Our target is a bacterial protein with a cytidyltransferase-like domain. The site we are looking at is formed by several helices and the loops beside them, and the binder is a 66-residue minibinder.

Here is the target: MAKALVFGTFDVLHEGHKFFLTKAKELADELIAVVALDEYVEMIKKKKPVEDQYQRMENVRKTGIANEVVLSDKEIGTYIIVKEKNPDVIAFGYDQSELAEDFINWIKDNNLNIKTAVIDPFHPEQYKSSLLSK

And here is the starting design: EDPVYRAVVREMKEEFGPLSSKLIERAGRRLFEEMRRENGGEVDADAFREALREFLERYLEGLLRN

This is the structural model for those sequences.
Amino acid sequence: MAKALVFGTFDVLHEGHKFFLTKAKELADELIAVVALDEYVEMIKKKKPVEDQYQRMENVRKTGIANEVVLSDKEIGTYIIVKEKNPDVIAFGYDQSELAEDFINWIKDNNLNIKTAVIDPFHPEQYKSSLLSK
Amino acid sequence: EDPVYRAVVREMKEEFGPLSSKLIERAGRRLFEEMRRENGGEVDADAFREALREFLERYLEGLLRN
């Protein structure tokens, strides 16, 4: 069974999040969603997330898209959860390029065989554009 | 190890406390080597510092994206 993995915060889950999760799920048989710790958000954004990490996990679970939802590692950039889950592919949003770049170097340093994919941005206007072209 | 690399990486570890040392070292090594190749073996400390800071900031933004 092929496994895909994604990283995200998923704060106040919306259609863009669902699109991202759906596209990541299409890459494999199972999807693992790794949810950022509250601590990550507080350190980086200088404020608490709108919903705490357990609520954010529950919201992702309720979509029914991800087969497994877990919390991020305590230390950012250790990728312990990735090694533990051993996915076949990790999917990144187009705006996560630095994360993808470091992950690729980490794979190389550790002689791992995990593929990477980039998911197109969510564009509601793209759907409207399709309707207009009729 | 190059003293410029060592000094800047130490600064980033202090500035980005929640990031693991391994992440900062990995990113720093890649960027330092890239800049060294592009600049004939020399790396400007201020340029390296700003490039590494920018990379780490964008990395963190990406981690929280979605």

Every structure and binding outcome here is a prediction, with no measured affinity behind it. Each trial makes several swaps in the baseline, meaning the best design so far, so we can seldom single out one swap.

We begin with p.Leu23Lys and p.Arg65Leu, and predicted affinity sinks far below the baseline. In helix 2, Lys23 trades packing on target Ile76 for a salt bridge to Asp102 and a hydrogen bond to Tyr79. In the binder's tail, Leu65 still touches target Asp95 but cannot pair with its charge. The new polar contacts apparently fail to repay those losses.

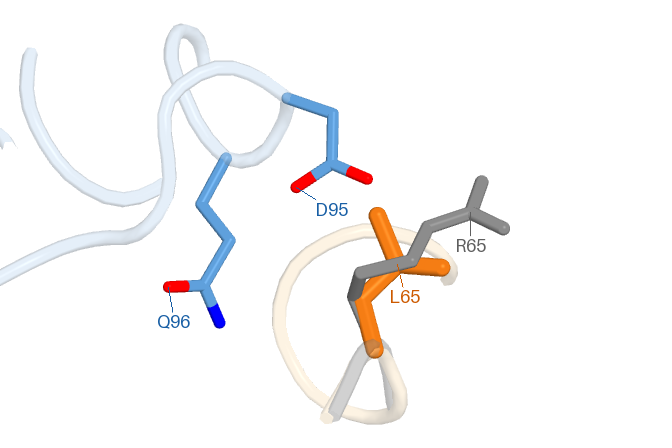
Here is p.Arg65Leu by target Asp95 and Gln96, with the old side chain gray, the new orange and target residues blue. Dashes in these pictures mark polar contacts in a single prediction; the text counts only contacts that most of the models share.

With p.Phe55Glu and p.Arg65Tyr, the binder is predicted to bind less avidly. Phe55, in helix 3, rests on target Glu98, while a glutamate hardly reaches it and brings a like charge. Tyr65 lies against target Asp95 and Gln96, without the salt bridge.

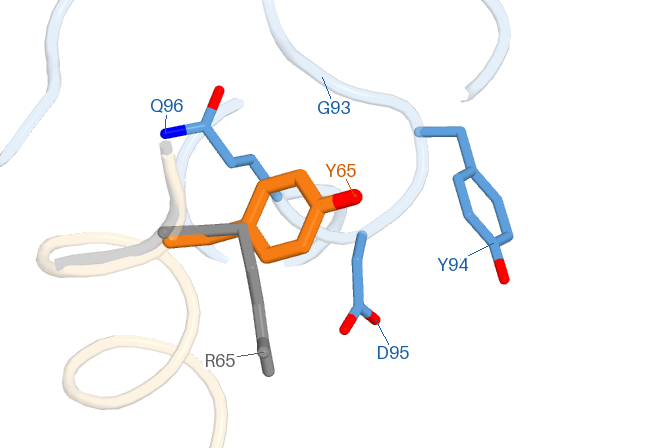
We see p.Arg65Tyr with target Asp95 and Gln96.

Predicted binding after p.Pro18Arg, p.Leu23Ile, p.Arg26Val and p.Asn66Gln is sharply reduced. Arg26, in helix 2, bridges to target Asp102, hydrogen-bonds to the Gly77 backbone and leans on Trp106; short, uncharged valine does none of this. Ile23 leaves target Ile76, and Gln66 loses hydrogen bonds to target Thr9 and Gln96. The loop's Arg18 pairs with target Glu39 but sits near the positive Lys74.

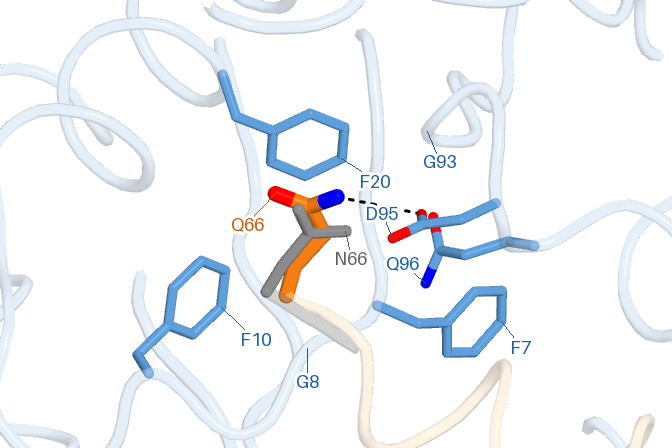
This is p.Asn66Gln near target Phe10, Phe20 and Gln96.

Introduced together, p.Phe55Met and p.Leu64Phe give a compromised predicted affinity. Met55 only grazes target Glu98. In helix 3, Phe64 keeps leucine's contacts with target Val41, Ile44 and Lys45 and adds Tyr40, but the backbone hydrogen bond to Thr9 passes to binder Leu63, which leaves target Leu99. Perhaps the larger ring shifts the helix end.

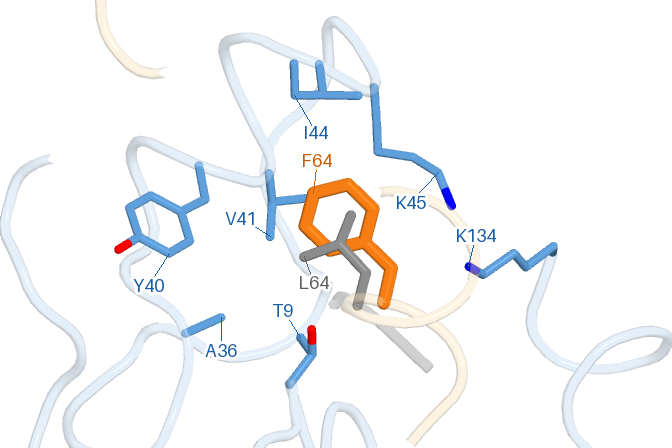
Here is p.Leu64Phe among target Tyr40, Val41, Ile44 and Lys45.

The modelled effect of p.Arg26Leu, p.Arg30Lys, p.Gly62Ser and p.Leu63Met on target engagement is a large drop. Leu26 gives up all of arginine's contacts, Lys30 scarcely reaches target Asn105, and Met63 lets go of target Ile76. Ser62 does add hydrogen bonds to the target backbone around Glu98, so new bonds alone are no guarantee.

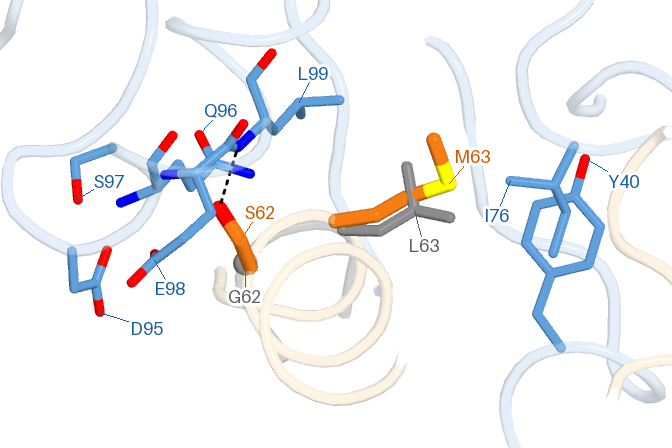
We see p.Leu63Met and p.Gly62Ser near target Tyr40, Gln96 and Leu99.

For p.Leu19Asn with p.Tyr59Trp, computed affinity falls below the baseline. Tyr59, in helix 3, lies across target Ile76, Glu98, Leu99 and Asp102, and its hydroxyl can account for its hydrogen bond to Tyr79. Tryptophan keeps the packing but loses that bond, which may outweigh the bonds Asn19 gains to target Glu39 and Ile76.

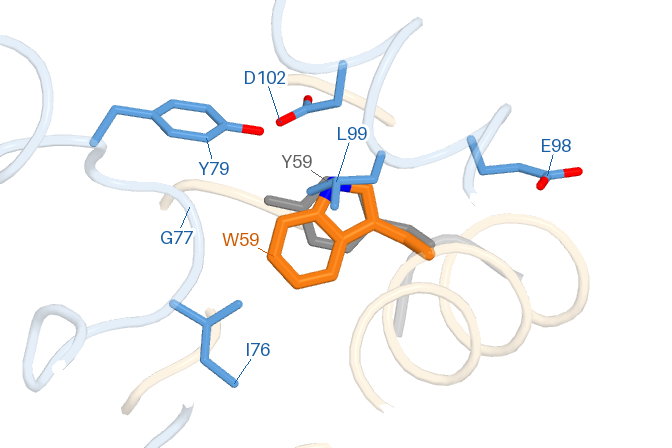
This is p.Tyr59Trp with target Ile76, Tyr79 and Leu99.

The variant with p.Arg26Tyr and p.Leu64Thr is expected to bind far less avidly. Tyr26 rests on target Asp109, abandoning Asp102, Gly77 and Trp106. Thr64 keeps leucine's partners, though with less hydrophobic surface to offer. The contacts point more toward the missing arginine.

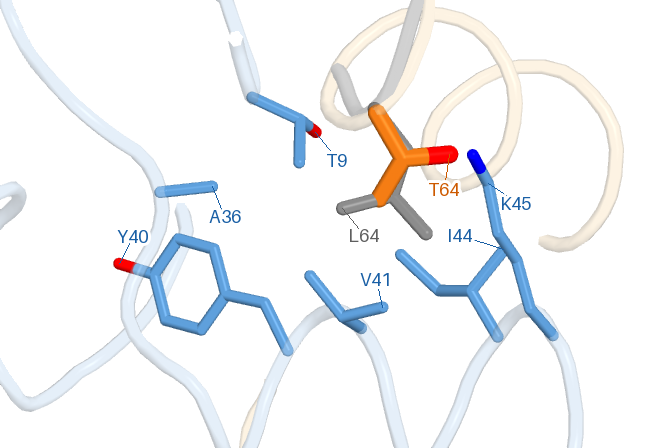
Here is p.Leu64Thr near target Thr9, Val41 and Ile44.

Binding after p.Arg58Phe and p.Leu63His is predicted to be reduced. In helix 3, Phe58 still lies on target Glu98, minus the salt bridge. His63 exchanges target Tyr40 and Ile76 for Phe7 and a backbone bond to Thr9; its polar ring may suit this greasy patch less well than leucine.

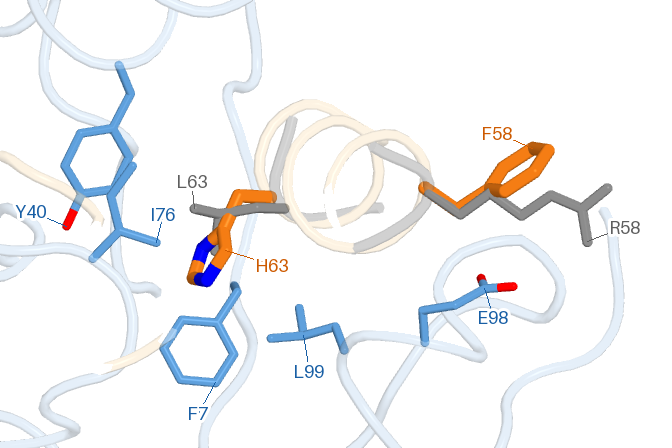
We see p.Leu63His and p.Arg58Phe with target Phe7, Glu98 and Leu99.

Together, p.Tyr59Arg and p.Arg65Tyr severely compromise predicted affinity. Arg59 finds salt bridges to target Glu98 and Glu101 but leaves Ile76, Tyr79 and Leu99, while Tyr65 forfeits the Asp95 bridge. Tyr65 appeared earlier with a smaller loss, which suggests, though its partner swap differed, that replacing Tyr59 is costly.

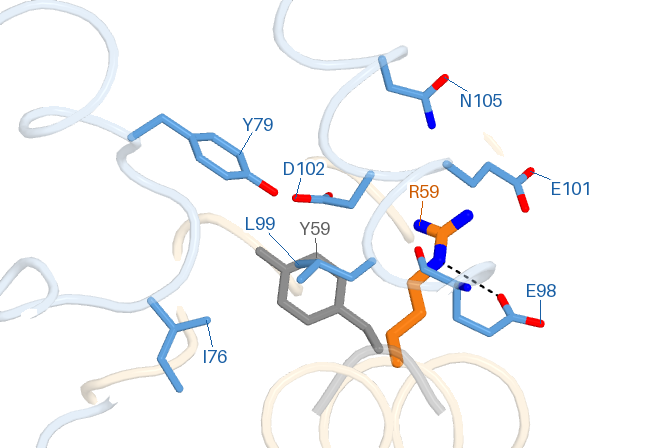
This is p.Tyr59Arg near target Glu98, Glu101 and Asp102.

With p.Pro18Ser, p.Leu19Gln, p.Arg26Ser and p.Leu63Phe, modelled engagement falls below the baseline. Ser18 makes no lasting contact, while Gln19 reaches target Met43 and the Ile76 backbone. Phe63 gains target Phe7 and Ala36 but loses Ile76. Ser26 barely reaches target Asp102, and binder Arg30 takes over that salt bridge, possibly explaining why this drop is milder than with other swaps of Arg26.

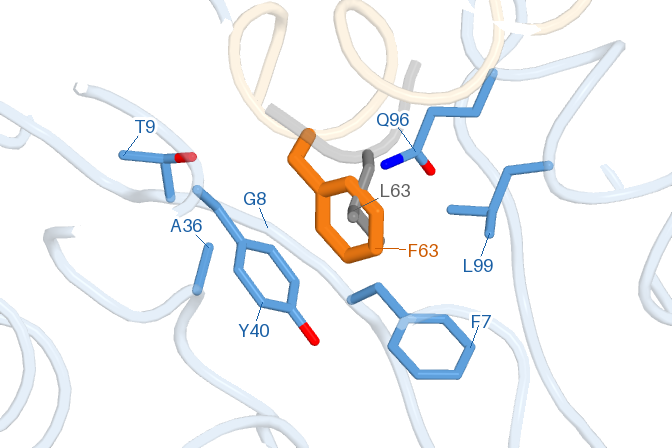
Here is p.Leu63Phe among target Phe7, Ala36, Tyr40 and Leu99.

With p.Ser20Leu and p.Ala27Ser, predicted affinity stays about level. In the binder's loop, Ser20 only brushes the target, whereas leucine settles on Met43 and Ile76. Binder position 27 makes no lasting contact either way. The added packing brings no evident gain, so the starting design remains our baseline.

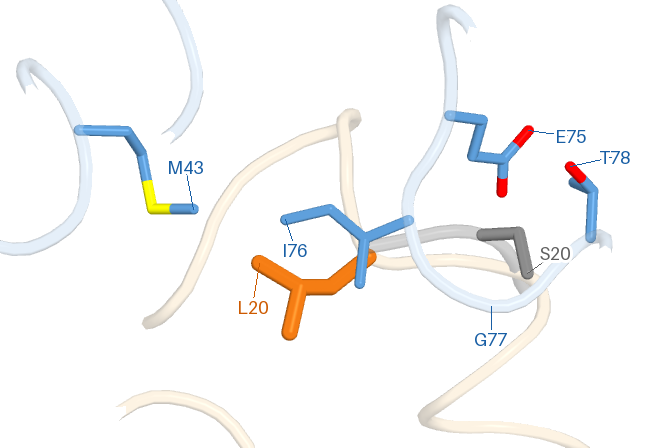
We see p.Ser20Leu beside target Met43 and Ile76.

The variant carrying p.Phe55Leu, p.Gly62His, p.Leu64Ser and p.Arg65Gln is predicted to bind less avidly. Leu55 stays on target Glu98, and His62 adds bonds to the target backbone at Ser97 and Glu98. But little Ser64 retains only target Ile44, and Gln65 loses the Asp95 salt bridge, both plausible costs.

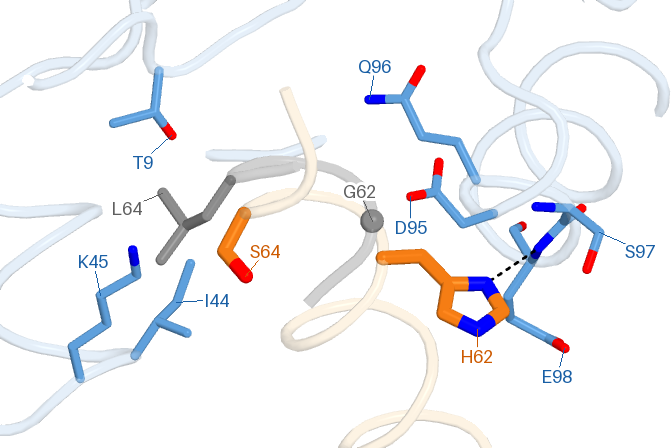
This is p.Gly62His and p.Leu64Ser with target Ile44, Gln96 and Glu98.

Predicted binding after p.Tyr59Arg and p.Leu64Ser is greatly reduced. This time Arg59 keeps target Tyr79 and Leu99 and bridges to Asp102, yet it again loses Ile76. Ser64 touches only target Lys45. Both arginine variants fare badly despite their salt bridges, so I infer that position 59 needs more than a complementary charge.

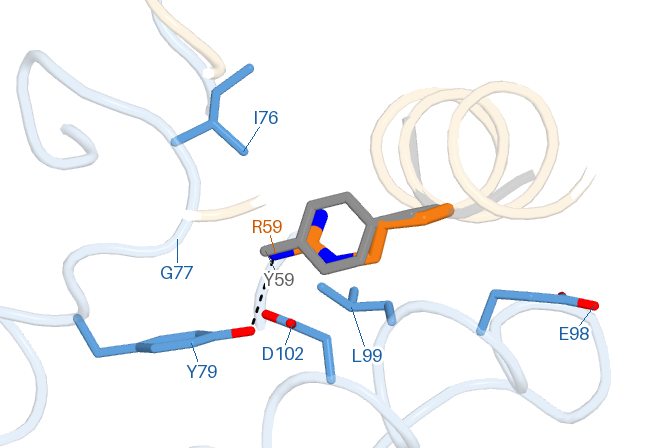
Here is p.Tyr59Arg near target Tyr79, Leu99 and Asp102.

Introduced into the binder, p.Arg30Tyr and p.Gly62Ala give an improved predicted affinity. In helix 2, Tyr30 keeps arginine's contact with target Asn105 and adds packing and a hydrogen bond to Asp109. Ala62 keeps the backbone bond to target Gln96 and now rests against that residue; alanine also generally steadies a helix better than glycine. Either could help, and both carry forward as the new baseline.

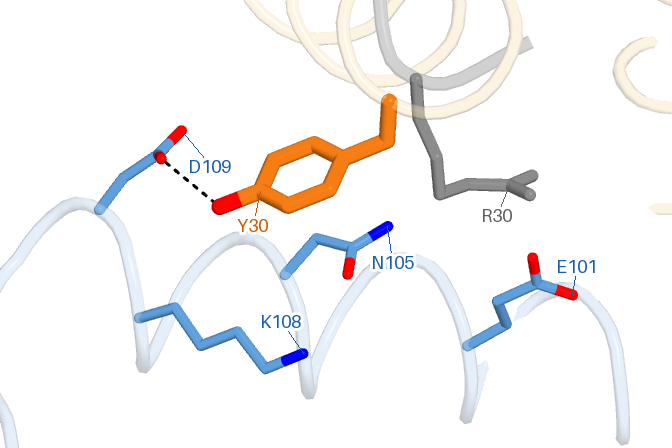
We see p.Arg30Tyr with target Asn105 and Asp109.

After p.Ser20Thr and p.Arg29Ile, modelled engagement is comparable to that baseline. There, Ser20 contacts target Glu75 and bonds to the Ile76 backbone; threonine moves to Met43, and binder Leu19 picks up a backbone bond to Ile76. Ile29 gives up a salt bridge to target Asp109, so that bridge may be dispensable. Neither swap is kept.

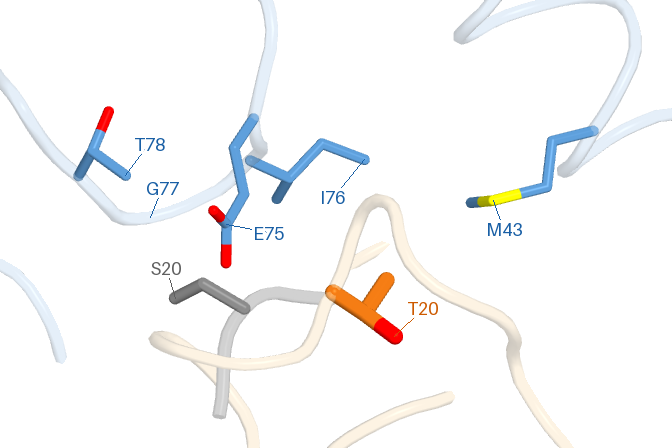
This is p.Ser20Thr near target Met43, Glu75 and Ile76.

With p.Leu23Arg and p.Asn66Ala, computed affinity sinks far below the baseline. Arg23, like lysine earlier, gains a salt bridge to target Asp102 and loses Ile76. It may also compete with binder Arg26 for that acid. Ala66 preserves the backbone bonds to target Thr9 and Phe10, but lacks the amide that reaches Gln96.

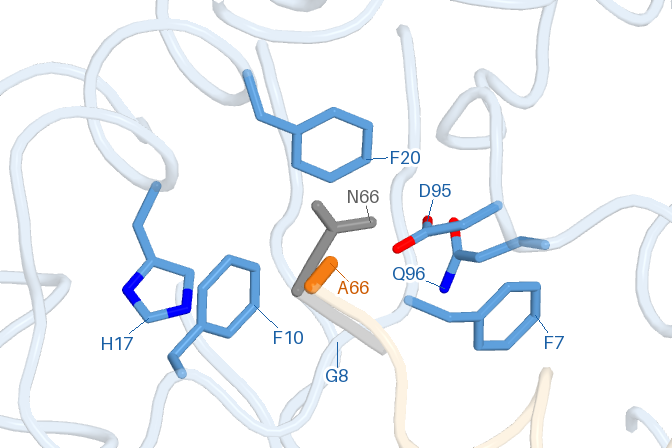
Here is p.Asn66Ala with target Phe10, Phe20 and Gln96.

The variant with p.Pro18Ile, p.Leu19Ile, p.Ser20Asn and p.Glu42Arg is predicted to bind more avidly. Ile18 adds target Ile76 to proline's contact with Met43, while Ile19 largely withdraws from Ile76. Asn20 keeps the backbone bond to target Ile76, hydrogen-bonds to Glu75 and lies along Gly77 and Thr78. Position 42 stays out of contact. The loop's closer fit may explain the gain, and all four swaps are kept. Notice that binder Leu23 leaves target Ile76 here too, so that loss alone cannot explain the earlier setbacks.

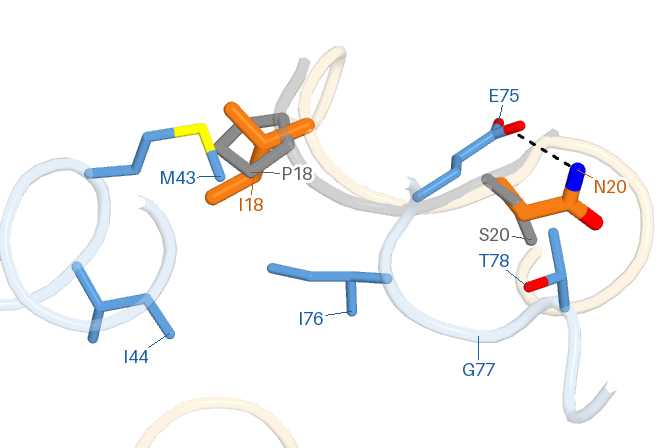
We see p.Ser20Asn and p.Pro18Ile by target Met43, Glu75 and Ile76.

That gives us the best design overall, carrying p.Pro18Ile, p.Leu19Ile, p.Ser20Asn, p.Arg30Tyr, p.Glu42Arg and p.Gly62Ala. It is predicted to bind far better than the start, and its interface is modelled with confidence.

Here is its sequence: EDPVYRAVVREMKEEFGIINSKLIERAGRYLFEEMRRENGGRVDADAFREALREFLERYLEALLRN

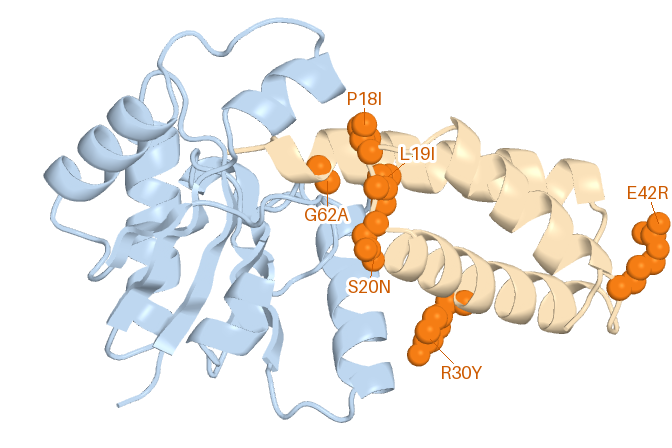
In the whole final complex, the target is pale blue, the binder pale orange, and side chains that differ from the start are orange spheres.

So what does this target want? Remembering that swaps came in groups, the predictions favor a hydrophobic core on helix 3: Tyr59 over target Leu99 and bonded to Tyr79, with leucines at 60, 63 and 64 covering target Tyr40, Val41, Ile44 and Ile76. Phe55 and Arg58 lie on target Glu98, and a small alanine suits position 62.

Around that core, they favor arginines at binder positions 26 and 65, paired with target Asp102 and Asp95, and Asn66 reaching target Gln96. Helix 2 does best with leucine at 23 and tyrosine at 30. The binder's loop tolerates more variety, and does best with Ile18 and Asn20 against target Met43 and the stretch around Ile76.

They disfavor stripping the charge from binder positions 26 or 65, replacing the leucines at 63 and 64, and putting a positive charge at 23 or 59, however inviting the nearby acids look.